Student: The target is an archaeal Toprim domain-containing protein: MQRIDEEEVGQIRRLVDMLNYESSKGAVVLVEGKRDNNALRALGFSGKIMMLNSHRGLGKVVESLEHTSKIILLLDMDSKGKYLTQRLLRMIANRKSVDLFYKRRIMEITRGRIRSIEELMAYRYSIAMSNPLADL

The starting minibinder is: MSELFKELQEAVKRSENAPDAIDAYAEYDAEILAVRFLGDKSYFLFLFEDEYYAGTVINGKGRVKAVDPEDKESYHKKVLELN

Modelled complex:
Amino acid sequence: MQRIDEEEVGQIRRLVDMLNYESSKGAVVLVEGKRDNNALRALGFSGKIMMLNSHRGLGKVVESLEHTSKIILLLDMDSKGKYLTQRLLRMIANRKSVDLFYKRRIMEITRGRIRSIEELMAYRYSIAMSNPLADL
Amino acid sequence: MSELFKELQEAVKRSENAPDAIDAYAEYDAEILAVRFLGDKSYFLFLFEDEYYAGTVINGKGRVKAVDPEDKESYHKKVLELN
Repeated sequence: MQRIDEEEVGQIRRLVDMLNYESSKGAVVLVEGKRDNNALRALGFSGKIMMLNSHRGLGKVVESLEHTSKIILLLDMDSKGKYLTQRLLRMIANRKSVDLFYKRRIMEITRGRIRSIEELMAYRYSIAMSNPLADL
Repeated sequence: MSELFKELQEAVKRSENAPDAIDAYAEYDAEILAVRFLGDKSYFLFLFEDEYYAGTVINGKGRVKAVDPEDKESYHKKVLELN
């Protein structure tokens, strides 16, 4: 995906802007691992990210979210990601909301071309070039 | 309504808590888009057969209703902000 449609870039940029807005309101983004984290950072997300692979099981992840009221799940778009999503949702305690709409939106924008959040790295140069502040 | 949707609807109606409903959604390959957990209440927005639905489990009773596509983003926000 070397040359990306300008409309698609705009949609990804708006999605990242909304993720930053959500994070400013206290939301925590949950991804599988370091490469997913790096992709989101490269696209300009500056909020809190939690990585499943840095914990010793889902119980520790949920424990670390004790004081978080809103969780944005950005797990992989395959059967393993669906299974982990189901398990996390069953474990999450009272007074929380979980938002999976951004994952769905990413799949819609990319027309199913990506299967993991780390693949969003493909947009890093397109986003950087269209952001006037990124060059200064 | 498809026969598969009627089966999903019945499975959600039998759900007495959020985990039961989550298992029902997974069994029927319904895609959860948002959920809010609030005591013995849970509120879901999900996609099934390309249509949007609201699901709830309140006081041990599950329910499902269709969401107009024009209202999906409003309902998405409502689910995530319910108290």

All structures and binding outcomes here are computed rather than measured.

I only have budget for mutants that improve binding. Does F37L with H76S qualify?

Tutor: It doesn't; predicted binding is flat. At position 37, in the binder's first strand, leucine keeps the backbone hydrogen bonds to target R95 and K96 but loses contact with I92. In the third helix, serine gives up histidine's hydrogen bond to target D99 and only grazes F101, which binder L33 and E73 now touch. The starting design remains the baseline.

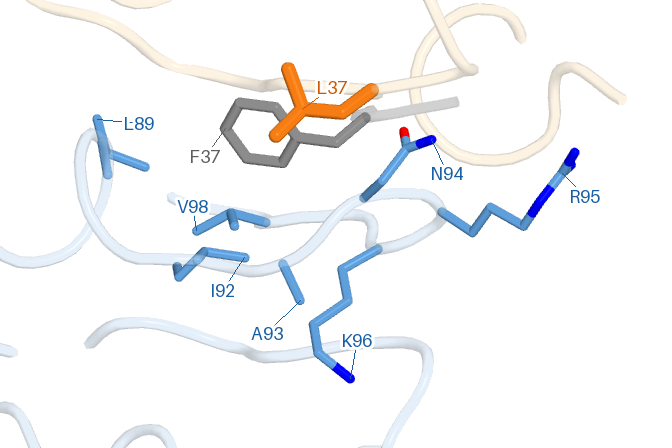
F37L near target I92, R95 and K96, with the old side chain gray, the new one orange and target residues blue. Dashes in these pictures mark polar contacts in a single prediction; the text follows the consensus of the predictions, so the two can differ.

Student: If the binder carried T56N and K72P, would its binding get stronger?

Tutor: Yes, it is predicted to. Neither position, in the third strand and third helix respectively, holds a lasting target contact before or after. Elsewhere, binder L33 and E73 meet target F101, and binder R36 hydrogen-bonds to target S97. The effect may be indirect, and neither mutation can be credited alone. This mutant becomes the baseline.

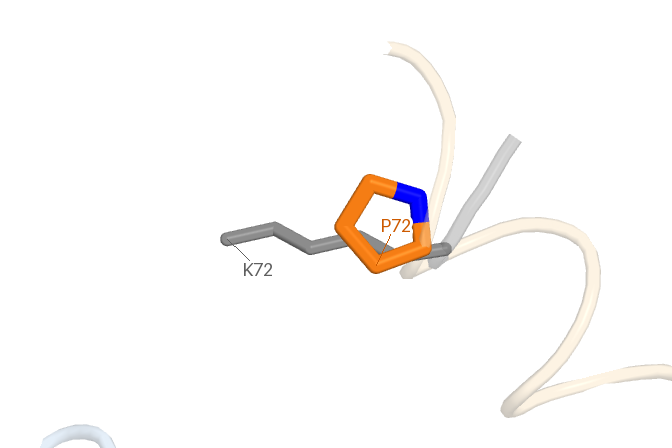
K72P, with no target residue close enough to draw.

Student: Would you expect G55A to help this binder engage the target?

Tutor: No, modelled engagement seems unaffected. This third-strand position stays off the interface with or without the added methyl group.

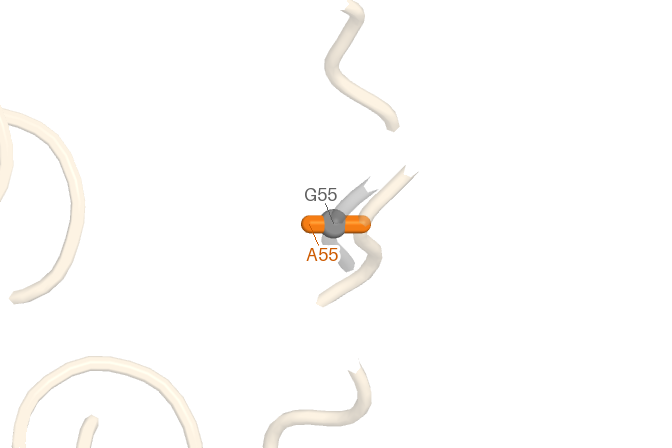
G55A, with no target residue near enough to show.

Student: Does L33F earn a place in my budget?

Tutor: It doesn't; predicted binding drops sharply. Binder L33, in the first strand, makes backbone hydrogen bonds with target L100 and F101 and rests against F101 and R104. Phenylalanine keeps those bonds and R104 but loses the packing with F101. A rigid ring may fit less well than leucine.

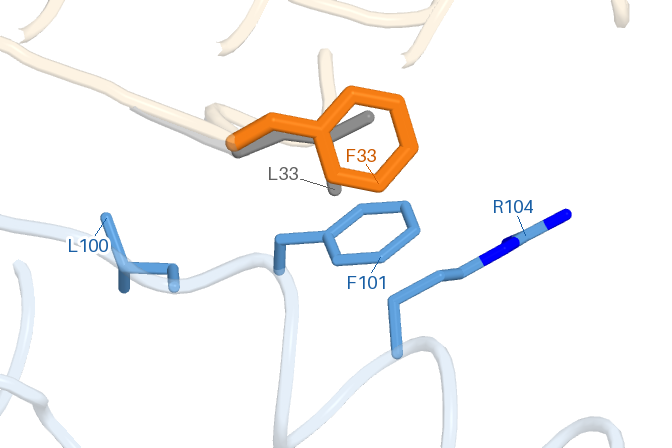
L33F beside target L100, F101 and R104.

Student: With F37V and L80K, would binding get stronger?

Tutor: No, it is predicted to weaken greatly. Valine loses target I92 and the paired backbone bonds to R95 and K96. In the third helix, lysine trades leucine's contacts with target S97 and D99 for a salt bridge to D99. The binder settles differently, and its D29 loses a salt bridge to target K82. Either mutation could be responsible.

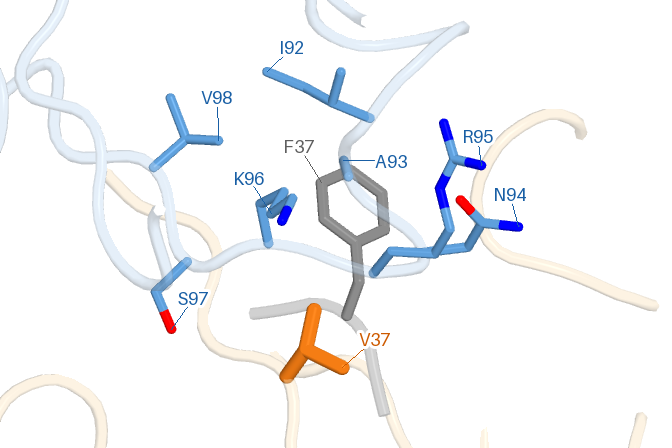
F37V near target I92, N94, R95, K96 and S97.

Student: Would you expect F37Q with Y52N to help?

Tutor: No, it should hinder engagement severely, and no reliable bound arrangement emerges. Binder Y52, in the third strand, only brushed target E108, whereas F37 lay against I92. Losing that hydrophobic contact is a plausible cause, though Y52N could also disturb the fold.

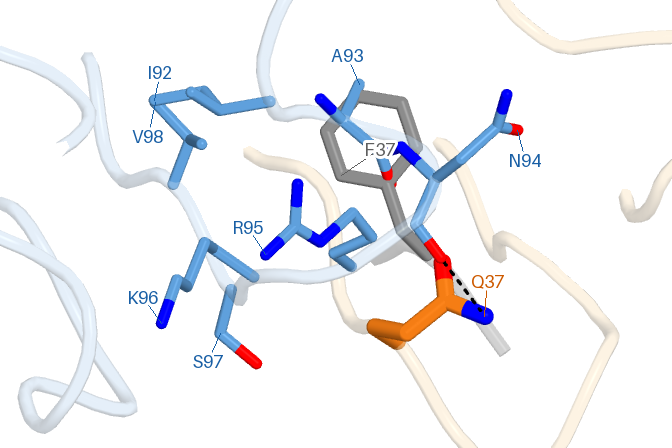
F37Q with target I92, R95 and K96 among the residues drawn.

Student: Is P19Q with L33F worth my budget?

Tutor: It isn't; predicted binding goes down. In the binder's second helix, glutamine keeps proline's contact with target R90 and adds a hydrogen bond to its backbone. F33 now touches target L100 and F101 but loses R104, so again the ring misses one of leucine's partners. The loss is milder than with L33F alone, so P19Q may compensate partly.

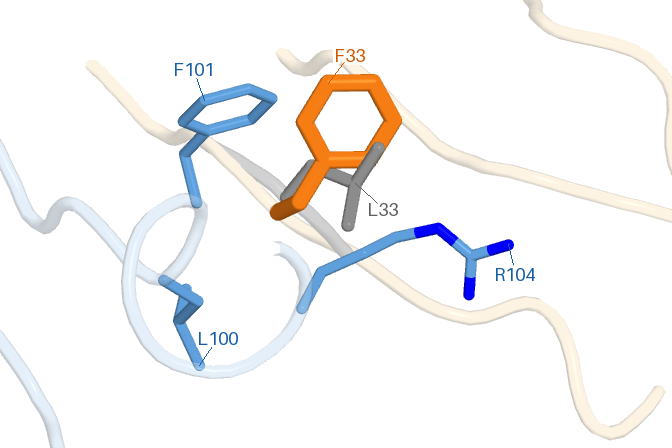
L33F, from the double mutant, beside target L100, F101 and R104.

Student: If the binder carried I22Y, would it bind more strongly?

Tutor: No, it would be far weaker in the prediction. Binder I22, in the second helix, nestles against target Q86, L89 and R90. Tyrosine loses Q86, as do binder D23 and A26. The larger ring probably pushes the two helices out of their close fit.

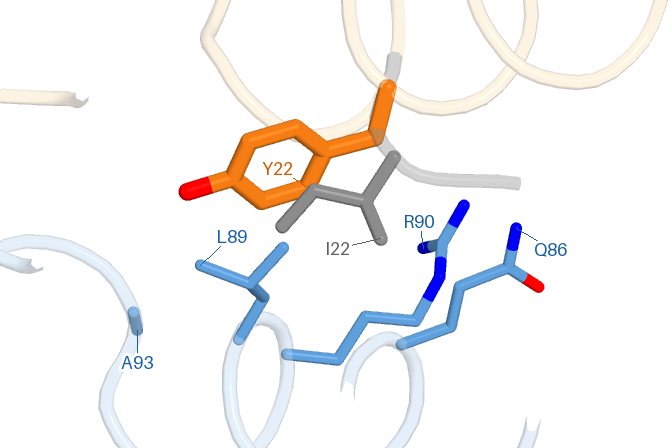
I22Y near target Q86, L89, R90 and A93.

Student: Would you expect L33I to help engagement?

Tutor: No, predicted engagement is about the same. Isoleucine keeps the backbone bonds and touches both target F101 and R104. A branched aliphatic side chain of the same size seems to serve equally well.

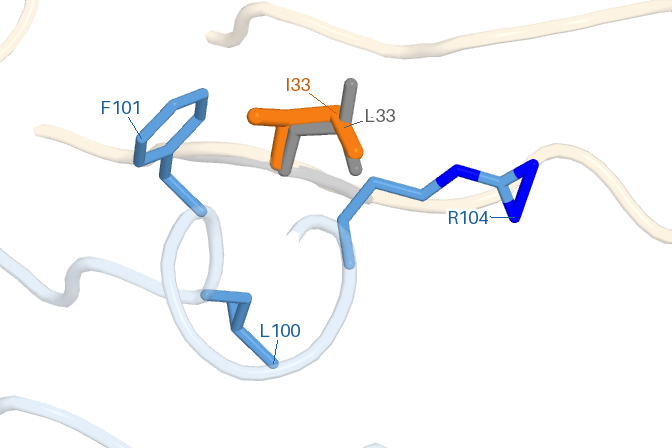
L33I beside target L100, F101 and R104.

Student: Does L80A qualify for my budget?

Tutor: It doesn't; computed binding falls. Binder L80 lies against target S97 and D99 and hydrogen-bonds to S97 through its backbone. Alanine keeps none of this, probably being too short to reach the target's strand.

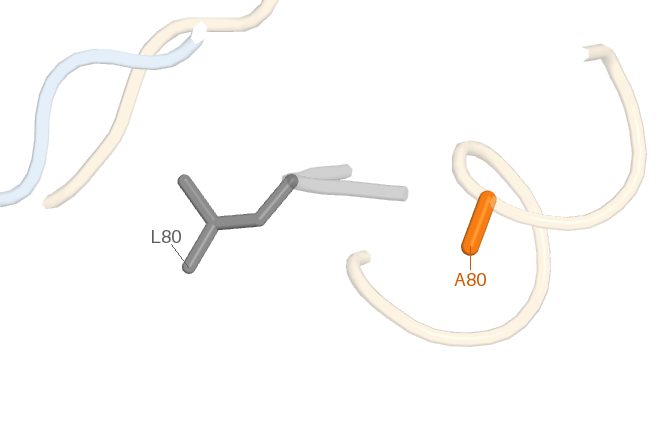
L80A, with the old binder laid onto the new pose and no target residue close enough to draw.

Student: Would F37K make binding stronger?

Tutor: No, predicted binding is much weaker, and the binder finds no dependable placement. Lysine puts a flexible, charged chain where a ring met target I92, near the positive R95 and K96. Lost packing and repulsion could both contribute.

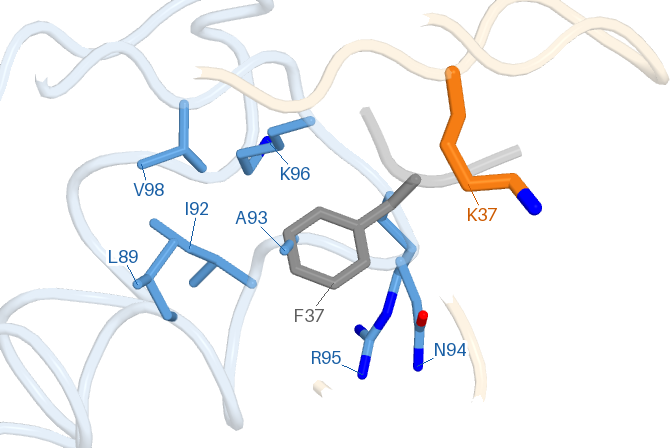
F37K near target I92, R95 and K96.

Student: Would you expect E31L with F37Y to help?

Tutor: No, it should hinder engagement. In the first strand, leucine still touches target R104 but cannot form glutamate's salt bridge. Tyrosine keeps target I92 and the backbone pairing, adding contacts with A93 and N94 and a hydrogen bond to the L89 backbone. Binder R36 and L80, however, lose their hydrogen bonds to target S97. The blame can't be divided between the mutations.

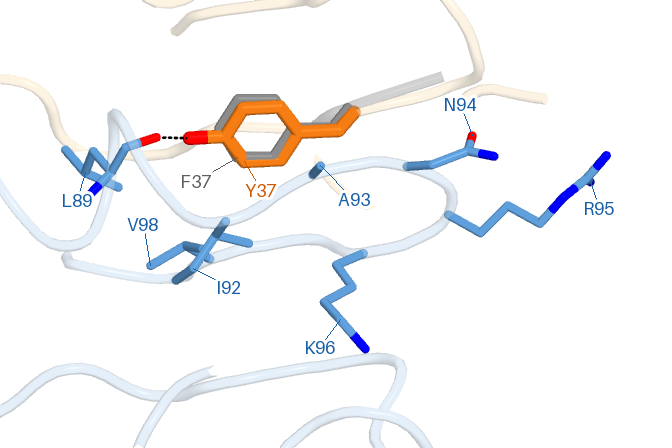
F37Y near target L89, I92, A93 and N94.

Student: Should my budget cover E31S with V35A?

Tutor: No; predicted binding goes down. Serine loses the salt bridge to target R104. Alanine, also in the first strand, keeps its backbone pairing with target V98 but no longer reaches L89. Both mutants lacking binder E31 fare worse, which suggests its charge matters, though neither isolates it.

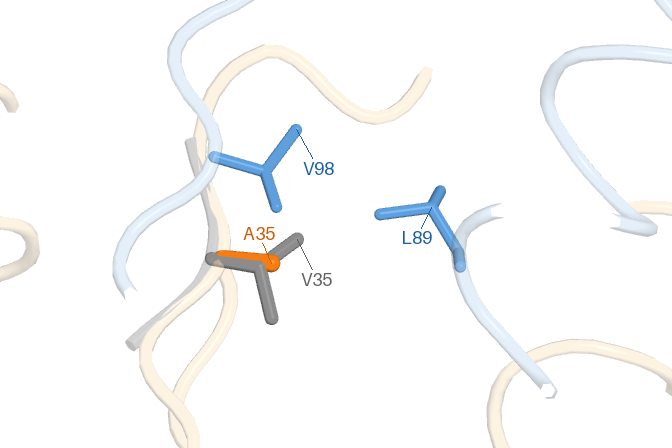
V35A near target L89 and V98.

Student: If the binder carried H76S alone, would binding get stronger?

Tutor: Yes, it is predicted to strengthen. Serine gives up the hydrogen bond to target D99 but stays against F101. Binder K77 gains a salt bridge to target E22 and a hydrogen bond to Y102, despite nearing the positive K70. The smaller residue may let this helix settle more favorably. F37L may have masked that benefit earlier, although the baseline differed too. H76S joins the baseline.

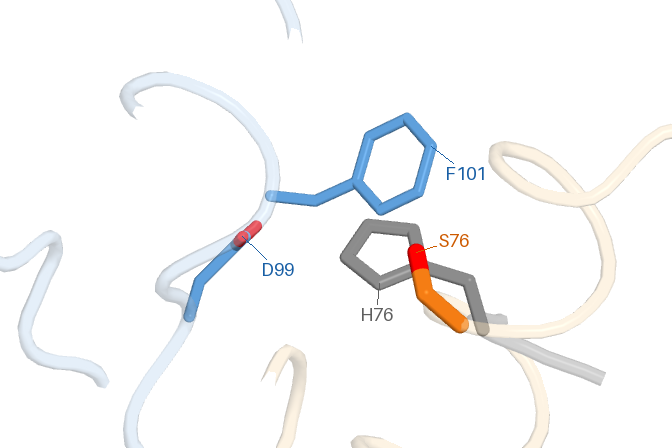
H76S beside target D99 and F101.

Student: Would you expect L80Y to help engagement?

Tutor: No, it should hinder it badly. Leucine now rests on target S97, V98 and D99. Tyrosine leaves them for F101, which binder P72 and S76 cease to touch. The ring seems too bulky for leucine's site.

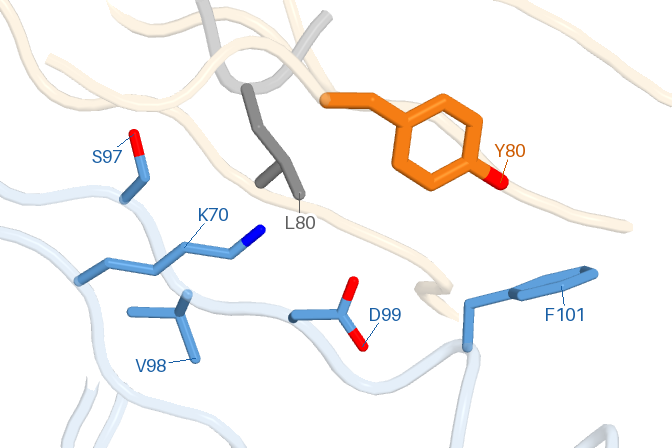
L80Y near target S97, V98, D99 and F101.

Student: Does S76T make the budget?

Tutor: It doesn't; predicted binding is level. Threonine touches target F101 as serine does. Binder K77 loses its hydrogen bond to target Y102, and other contacts come and go, but the extra methyl appears tolerated.

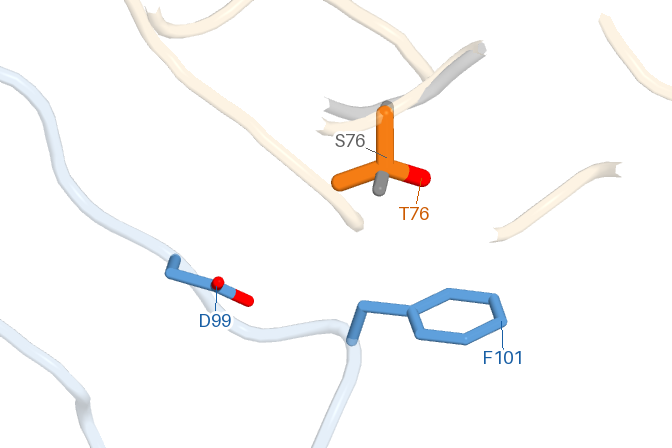
S76T beside target D99 and F101.

Student: With I22Q and L33M, would binding get stronger?

Tutor: No, it is predicted to weaken drastically, leaving no trustworthy complex to inspect. Glutamine puts a polar group where isoleucine met target L89, and methionine replaces the branched side chain at target F101 and R104. Either or both could be the cause.

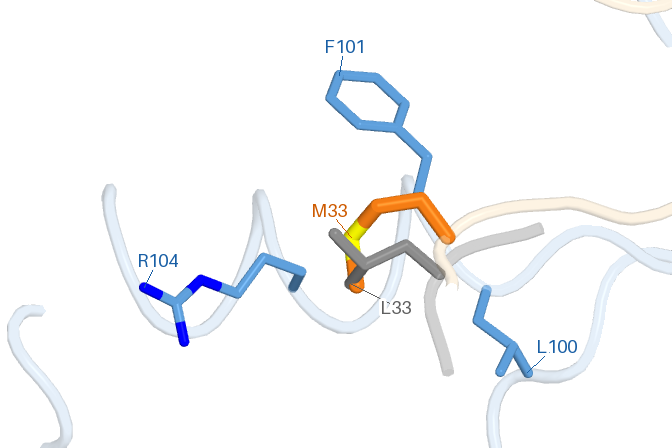
L33M with target L100, F101 and R104.

Student: Which design comes out best overall?

Tutor: The one carrying T56N, K72P and H76S, which is predicted to bind far better than the start: MSELFKELQEAVKRSENAPDAIDAYAEYDAEILAVRFLGDKSYFLFLFEDEYYAGNVINGKGRVKAVDPEDPESYSKKVLELN

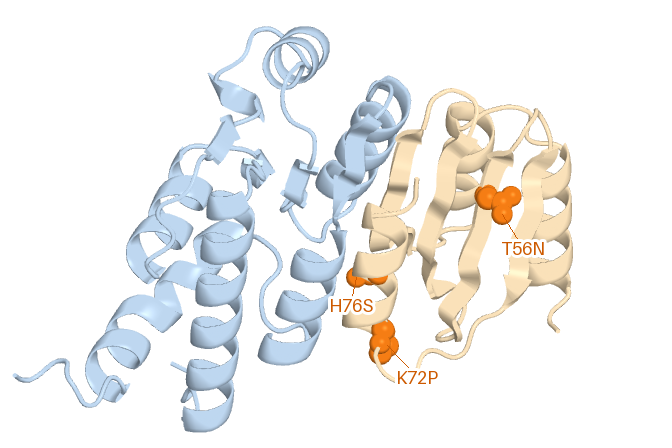
The final complex, with the target pale blue, the binder pale orange and side chains that differ from the start as orange spheres.

Student: What does this target want from a binder?

Tutor: The predictions favor a binder strand whose backbone pairs with the target from R95 to F101, through positions 33, 35 and 37. They favor leucine or isoleucine at 33 and a hydrophobic residue at 37, where phenylalanine reaches target I92. Less certainly, they favor valine at 35 against target L89 and glutamate at 31 opposite target R104.

In the binder's second helix, they favor keeping I22 against target Q86, L89 and R90. The final model also has salt bridges from binder D23 to target R90 and binder D29 to target K82. In the third helix, they favor a small serine or threonine at 76 beside target F101, with binder K77 reaching target E22 and leucine at 80 covering target S97 to D99.

The changes to avoid, by these predictions, are aromatic rings at binder positions 22, 33 and 80, shrinking 80 to alanine, and placing lysine, or probably glutamine, at 37.